# A nanobody against Lolium SUMO

The target is a small ubiquitin-related modifier (SUMO) from the grass Lolium. SUMO proteins are attached to other proteins to regulate them.

Target sequence: MSGVTSGGGGGDGRMNVKVKGQDGEEVFFRVKGSTRLKKLMNAYCDHKSMRANSFVFLFDGHRINGEQTPGELEMEEGDTIAAMLPQTGG

Starting nanobody: QVQLVESGGGLVQPGGSLRLSCAASGFTISRTNTGWFRQDPGKEREFVAALWYDGDLEAYADSVKGRFTISRDNAKNTLYLQMNNPKPEDTAVYYCARTKYGSGGELLRGELYWGQGTQVTVSS

Predicted complex (target, then binder):
Amino acid sequence: MSGVTSGGGGGDGRMNVKVKGQDGEEVFFRVKGSTRLKKLMNAYCDHKSMRANSFVFLFDGHRINGEQTPGELEMEEGDTIAAMLPQTGG
Amino acid sequence: QVQLVESGGGLVQPGGSLRLSCAASGFTISRTNTGWFRQDPGKEREFVAALWYDGDLEAYADSVKGRFTISRDNAKNTLYLQMNNPKPEDTAVYYCARTKYGSGGELLRGELYWGQGTQVTVSS
């Protein structure tokens, strides 16, 4: 009964990544190394009731974009993405 | 007709486990973003967990991270929430939901189809 899967088996190549906002709230994601980060970014914006592209996302101090993947960024289990609101403009 | 029917709720002791099920009909569960929400009396509805249509992304609220796991069985067209180490503050009515608009719909702020809910009560 505990053996449910999504879509017919295969391994679990996912890692845990958290997104931390300036308000200190964290959302925890499980994501494959090949998943485009726009899914995670859009999910975070959705959680904060903001439009897509409302935040700048940083990993290791560098701005990331939605076409990058955790694998390309060499992210590891438990890594944190910072979500920051732009200073001006929108 | 889109339908979501939750089951598996009930009384559970702190530190035990419980698995909630959400049987979907009228659509293919692996083609939509789906998730679990909860609401207890006197509180606002709260996000618990979400699963993207293609299975590549899961999201969890801080309050349940490490204790609850979302999953699904595509052959049974059923979504699950495995609740490990439940706490009294997890007491709530749990709702299954899916996005109203395709695989690209917003799960947390968009329009959703909701189930009827299943009560989970955590007590000693």
């Amino acid at each position: 009964m505990s053996g449910v899967t999504s879509g017919g088996g295969g391994g679990d190549g996912r890692m845990n990544v958290k997104v931390k906002g300036q308000d200190g709230e964290e959302v925890f994601f499980r994501v494959k190394g090949s998943t485009r980060l726009k899914k995670l970014m859009n999910a975070y914006c959705d959680h904060k009731s903001m439009r897509a592209n409302s935040f700048v996302f940083l990993f290791d101090g560098h701005r990331i974009n939605g076409e990058q993947t955790p694998g390309e960024l060499e992210m590891e289990e438990g890594d944190t993405i910072a979500a920051m609101l732009p200073q001006t403009g929108g | 007709q889109v339908q979501l029917v939750e089951s598996g709720g009930g009384l559970v002791q702190p530190g035990g486990s419980l698995r909630l099920s959400c049987a979907a009909s009228g659509f293919t569960i692996s083609r939509t973003n789906t998730g679990w929400f909860r609401q207890d009396p006197g509180k606002e509805r709260e996000f618990v967990a979400a699963l993207w249509y293609d299975g590549d992304l899961e999201a969890y609220a801080d309050s349940v991270k490490g204790r609850f796991t979302i999953s699904r069985d595509n052959a049974k067209n059923t979504l699950y929430l495995q609740m490990n180490n439940p706490k009294p503050e997890d007491t709530a009515v749990y709702y299954c939901a899916r996005t109203k608009y395709g695989s690209g719909g917003e799960l947390l702020r968009g329009e959703l189809y909701w189930g009827q809910g299943t009560q989970v009560t955590v007590s000693s």

Numbering is sequential along each chain, with no antibody scheme applied. The site takes in a target strand around Phe28 to Lys32, a helix running through Lys39 to His47, and the loop that follows. The nanobody's CDR2 loop lies along the strand and reaches the helix, while its CDR3 loop gathers around the target's Asp46.

All structures and effects on binding here come from computer prediction, not laboratory measurement. Each design makes one substitution in the baseline, the best nanobody so far, and is compared with it.

## CDR3 and the target's helix

What does Glu106→Gln do in CDR3?

Prediction: Affinity is about the same. The binder's Glu106 rests against the target's Asp46, putting negative charges close together. Glutamine keeps the contact and removes the charge, so the repulsion apparently costs little. The starting nanobody remains the baseline.

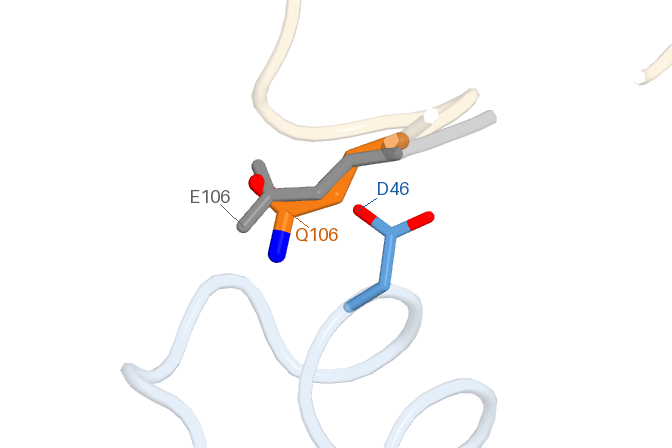
Glu106→Gln beside Asp46, with the old side chain in gray, the new one in orange and the target in blue. These views use one predicted model apiece and draw its polar contacts as dashes; the text follows the consensus of the predictions, so the two can differ.

How does Leu108→Arg fare in the same loop?

Prediction: Affinity hardly changes, so leucine stays. Leu108 lies against the target's Asp46 and His47 and makes a backbone hydrogen bond to Asp46, which arginine only grazes. The pose shifts: the binder's Arg109 leaves the target's Ser49, and the binder's Asp56 gives up close contact with Lys32 while gaining a salt bridge to Lys39. These changes may offset one another.

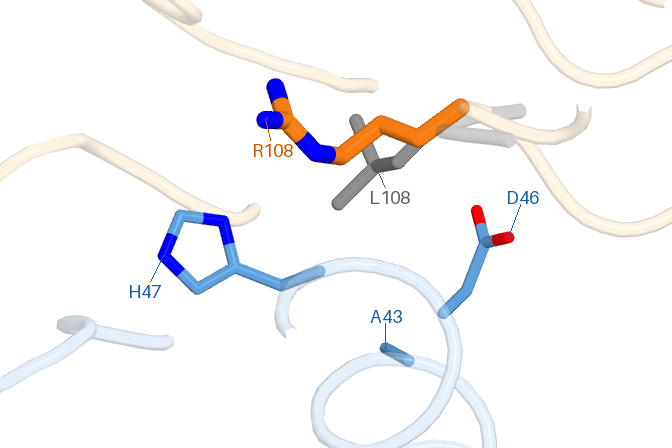
Leu108→Arg with the target's Ala43, Asp46 and His47.

What about reversing a charge with Glu106→Arg?

Prediction: There is no clear change in affinity. Arginine turns the repulsion with the target's Asp46 into a salt bridge, but the binder's Arg109 loses its backbone hydrogen bond to that same residue, perhaps cancelling the gain. Glu106 is retained.

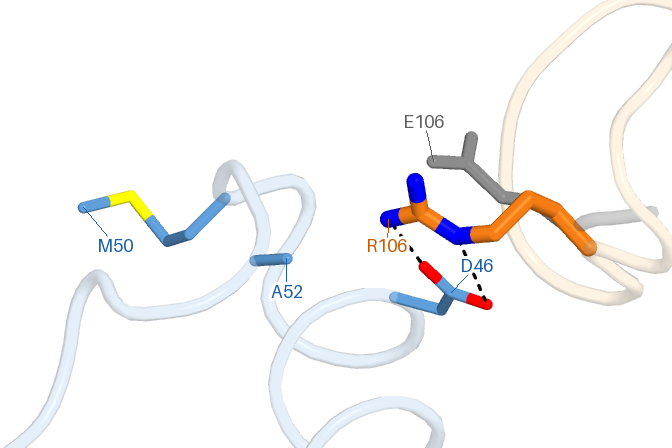
Glu106→Arg with the target's Asp46, Met50 and Ala52.

## CDR2 along the target's strand

What follows from Ala59→Val in CDR2?

Prediction: Affinity stays level, and the baseline is unchanged. Both side chains touch the target's Phe29. With the bulkier valine, the binder's Leu57 loses contact with Val31, and its Asp56 again trades close contact with Lys32 for a salt bridge to Lys39.

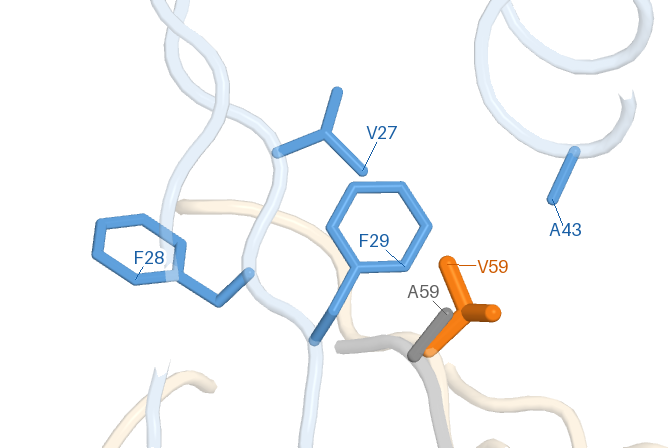
Ala59→Val with the target's Val27, Phe28, Phe29 and Ala43.

And next door, with Glu58→Val?

Prediction: Affinity is far lower, and the substitution is dropped. Glu58 joins the target's Arg30 through a backbone-to-backbone hydrogen bond, side-chain contact and a salt bridge. Short, uncharged valine cannot form that bridge, a plausible cause. However, this design yields no reliable binding arrangement, so its contacts cannot be read.

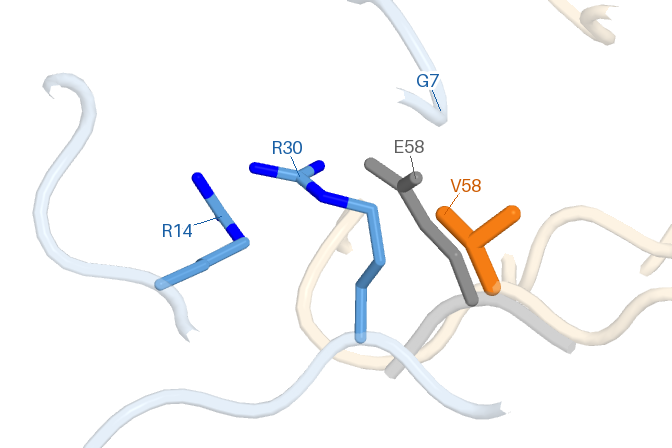
Glu58→Val with the target's Gly7, Arg14 and Arg30.

## CDR3 at the end of the helix

What is the effect of Leu108→Phe?

Prediction: Affinity is higher, and this design becomes the baseline. Like leucine, phenylalanine touches the target's Asp46 and His47 and keeps the backbone hydrogen bond to Asp46. With the partners unchanged, the reason is uncertain, though a flat ring may fit against His47 better than leucine or arginine does.

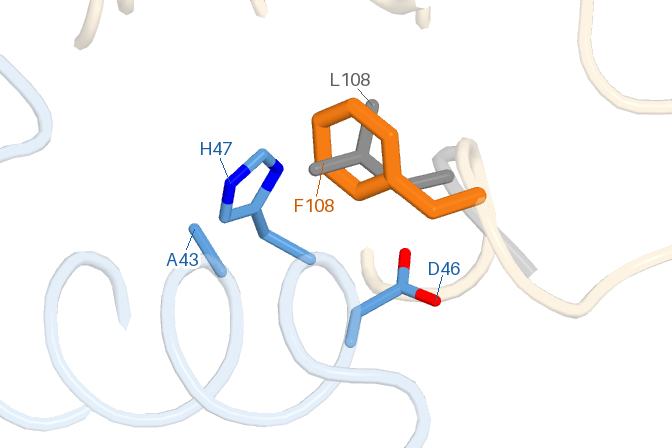
Leu108→Phe with the target's Ala43, Asp46 and His47.

How does Arg109→Tyr compare?

Prediction: This design has lower affinity and is set aside. In the baseline, Arg109 lies along the target's Asp46, Ser49 and Met50 and hydrogen-bonds to the Met50 backbone. Tyrosine keeps the Ser49 contact and the backbone hydrogen bond to Asp46 but loses the rest. Arginine's long, flexible side chain probably follows this loop better than a rigid ring.

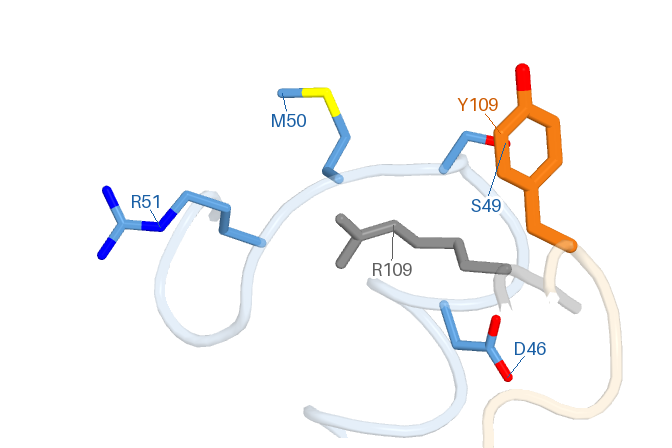
Arg109→Tyr with the target's Asp46, Ser49, Met50 and Arg51.

## CDR2 near the target's arginines

What happens with Gly55→Tyr in CDR2?

Prediction: Affinity is essentially unchanged, so glycine stays. Gly55 makes a backbone hydrogen bond to the target's Arg14, whereas tyrosine finds no lasting partner. Arg14 instead forms a salt bridge with the binder's Glu58, which may compensate.

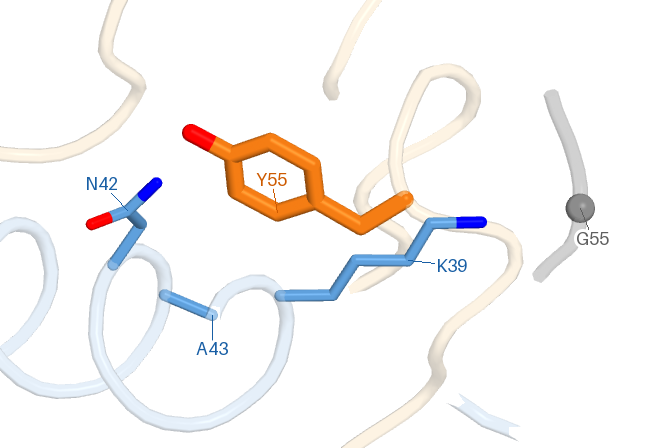
Gly55→Tyr with the target's Lys39, Asn42 and Ala43, the old binder laid onto the new pose.

What does Glu58→Val do on the baseline carrying Phe108?

Prediction: Affinity is again far lower, and Glu58 stays. This time the contacts can be read: valine keeps the backbone pairing with the target's Arg30 but loses the side-chain contact and salt bridge. The binder's Phe47 and Trp52 also lose contact with His47 and Lys39, respectively, although its Asp56 gains a backbone hydrogen bond to Thr35. The glutamate side chain seems to anchor the wider interface.

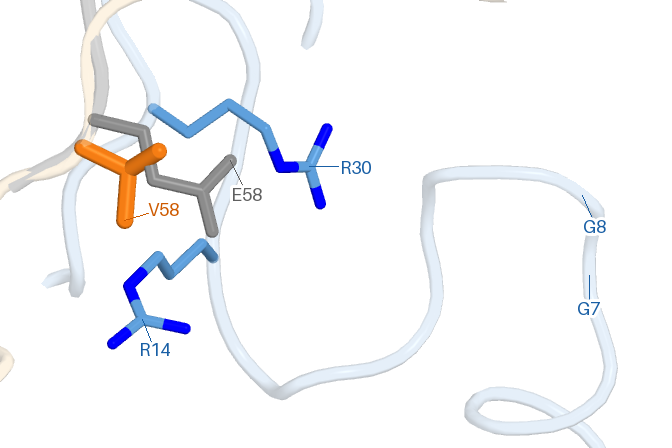
Glu58→Val with the target's Gly7, Gly8, Arg14 and Arg30.

## Along the CDR3 loop

What comes of removing a hydroxyl group with Tyr101→Phe?

Prediction: Affinity is higher, so Phe101 joins Phe108 in the baseline. Neither ring at this position touches the target consistently, and the binder's Trp52 even loses its contact with the target's Lys39. The contacts do not explain the gain; an effect on the loop's own shape is one possibility.

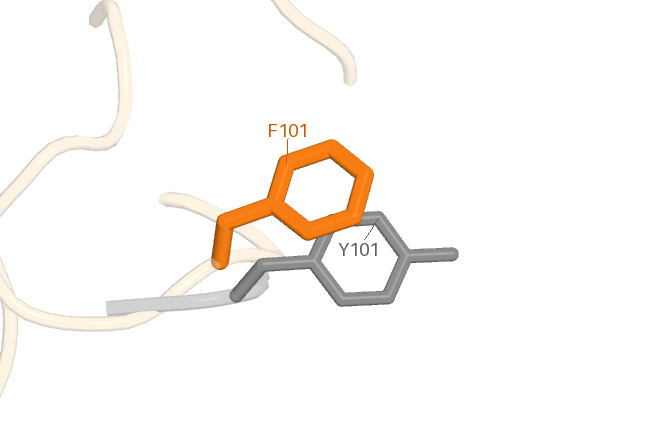
Tyr101→Phe, with no target residue close enough to draw.

And adding a ring beside it, with Gly102→Tyr?

Prediction: Affinity is much as before, and the baseline keeps glycine. Neither residue has a lasting contact with the target, so the added bulk has no evident partner. Elsewhere, the binder's Asp56 loses close contact with the target's Lys32.

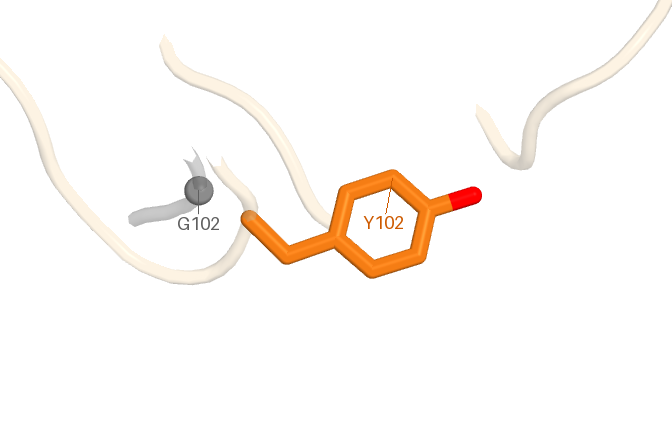
Gly102→Tyr, with no target residue within drawing range.

What does Arg109→Gly do?

Prediction: Affinity is lower, so arginine is kept. Here Arg109 runs along the target's Asp46, Ser49, Met50 and Arg51, despite sharing Arg51's positive charge. Glycine retains only the backbone hydrogen bond to Asp46. The binder's Leu57 regains contact with Val31, apparently too little to replace the missing side chain.

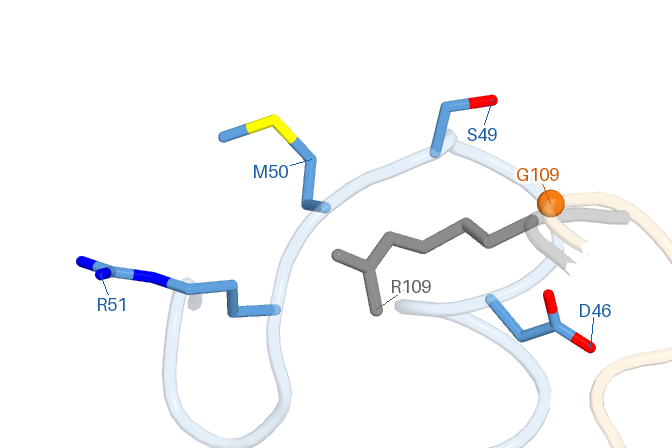
Arg109→Gly with the target's Asp46, Ser49, Met50 and Arg51.

How does shortening a side chain with Glu106→Asp turn out?

Prediction: The result is lower affinity, and Glu106 stays. Aspartate still touches the target's like-charged Asp46, while the binder's Asp56 and Arg109 lose close contact with Lys32 and Arg51, respectively. Since glutamate, glutamine and arginine perform alike here, length may matter more than charge: a short side chain could have less freedom to turn its charge away from Asp46.

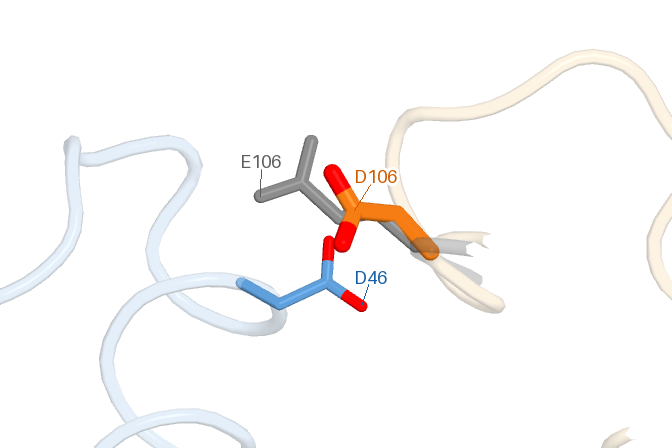
Glu106→Asp beside the target's Asp46.

## CDR2 and CDR3 around the helix

What about lengthening a CDR2 side chain with Asp54→Glu?

Prediction: Affinity comes out higher, and Glu54 is carried forward. Both acids form a salt bridge with the target's Lys39, but their surroundings differ. The binder's Trp52 regains contact with Lys39, and its Asp56 gains a backbone-to-backbone hydrogen bond with Lys32 and a hydrogen bond to Thr35. Asp56 loses its salt bridge to Lys32, and the binder's Tyr60 loses contact with Arg30. The extra reach may let CDR2 settle more snugly while holding Lys39.

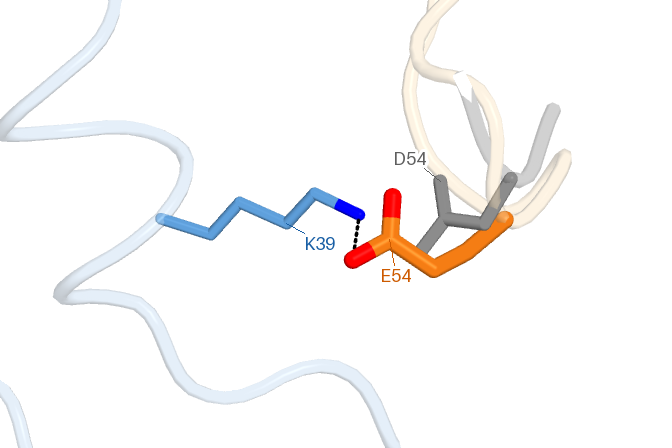
Asp54→Glu beside the target's Lys39.

What does Gly102→Tyr do with Glu54 in place?

Prediction: Once more, affinity is about the same. This CDR3 position stays clear of the target with either residue, and no other contact changes. Glycine remains.

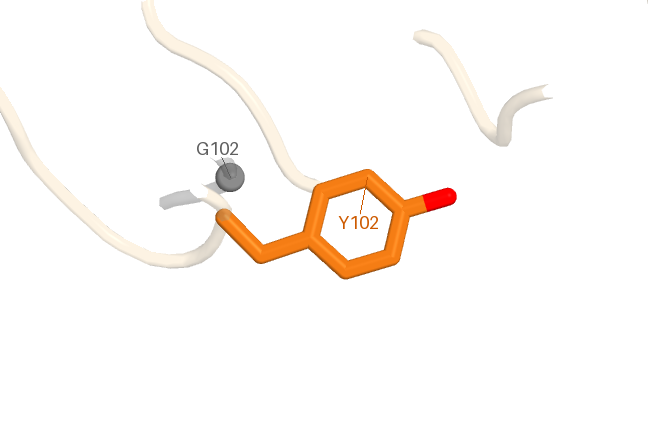
Gly102→Tyr, with no target residue near enough to show.

And Arg109→Gly on this baseline?

Prediction: Affinity is lower here too, and the baseline stands. Glycine keeps the backbone hydrogen bond to the target's Asp46 but gives up arginine's side-chain contacts with Asp46, Ser49, Met50 and Arg51, along with its hydrogen bond to the Met50 backbone. The main chain alone seems insufficient at this position.

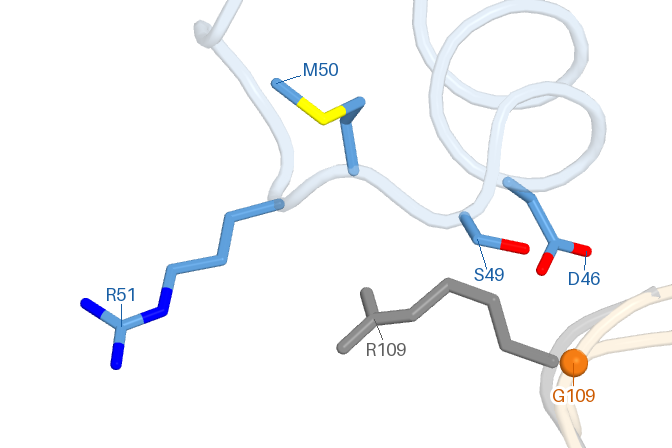
Arg109→Gly with the target's Asp46, Ser49, Met50 and Arg51.

## The whole interface

The best design overall carries Asp54→Glu/Tyr101→Phe/Leu108→Phe. Its predicted affinity is far higher than that of the starting nanobody, and its interface is modelled with confidence.

Final nanobody: QVQLVESGGGLVQPGGSLRLSCAASGFTISRTNTGWFRQDPGKEREFVAALWYEGDLEAYADSVKGRFTISRDNAKNTLYLQMNNPKPEDTAVYYCARTKFGSGGELFRGELYWGQGTQVTVSS

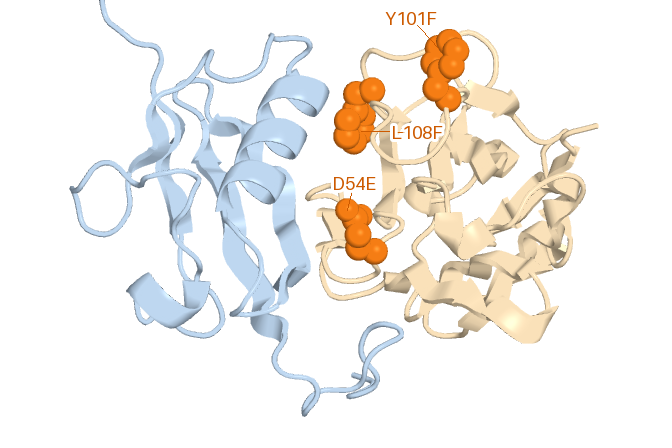
The final complex, with the target in pale blue, the binder in pale orange and the side chains that differ from the start as orange spheres.

What does this target want from a binder?

Along the strand, the predictions favor backbone pairing from the binder's Glu58 and Tyr60 to the target's Arg30 and Phe28, with the acidic side chain at 58 holding Arg30. At the target's Lys39, they favor glutamate over aspartate at binder position 54. The binder's Phe47, Trp52, Asp56 and Leu57 supply further contacts, though none was itself substituted.

At the end of the helix, the binder's residues 107 to 109 make backbone hydrogen bonds to the target's Asp46. The predictions favor phenylalanine at 108, against His47, and arginine at 109, reaching along Ser49 to Arg51. Phenylalanine is also preferred to tyrosine at 101, for reasons the contacts leave open.

The choices predicted to weaken binding are valine at 58 above all, then tyrosine or glycine at 109 and aspartate at 106. Extra bulk at 55, 59 or 102 brings no predicted gain, and neither does offering the target's Asp46 a positive charge from 106 or 108.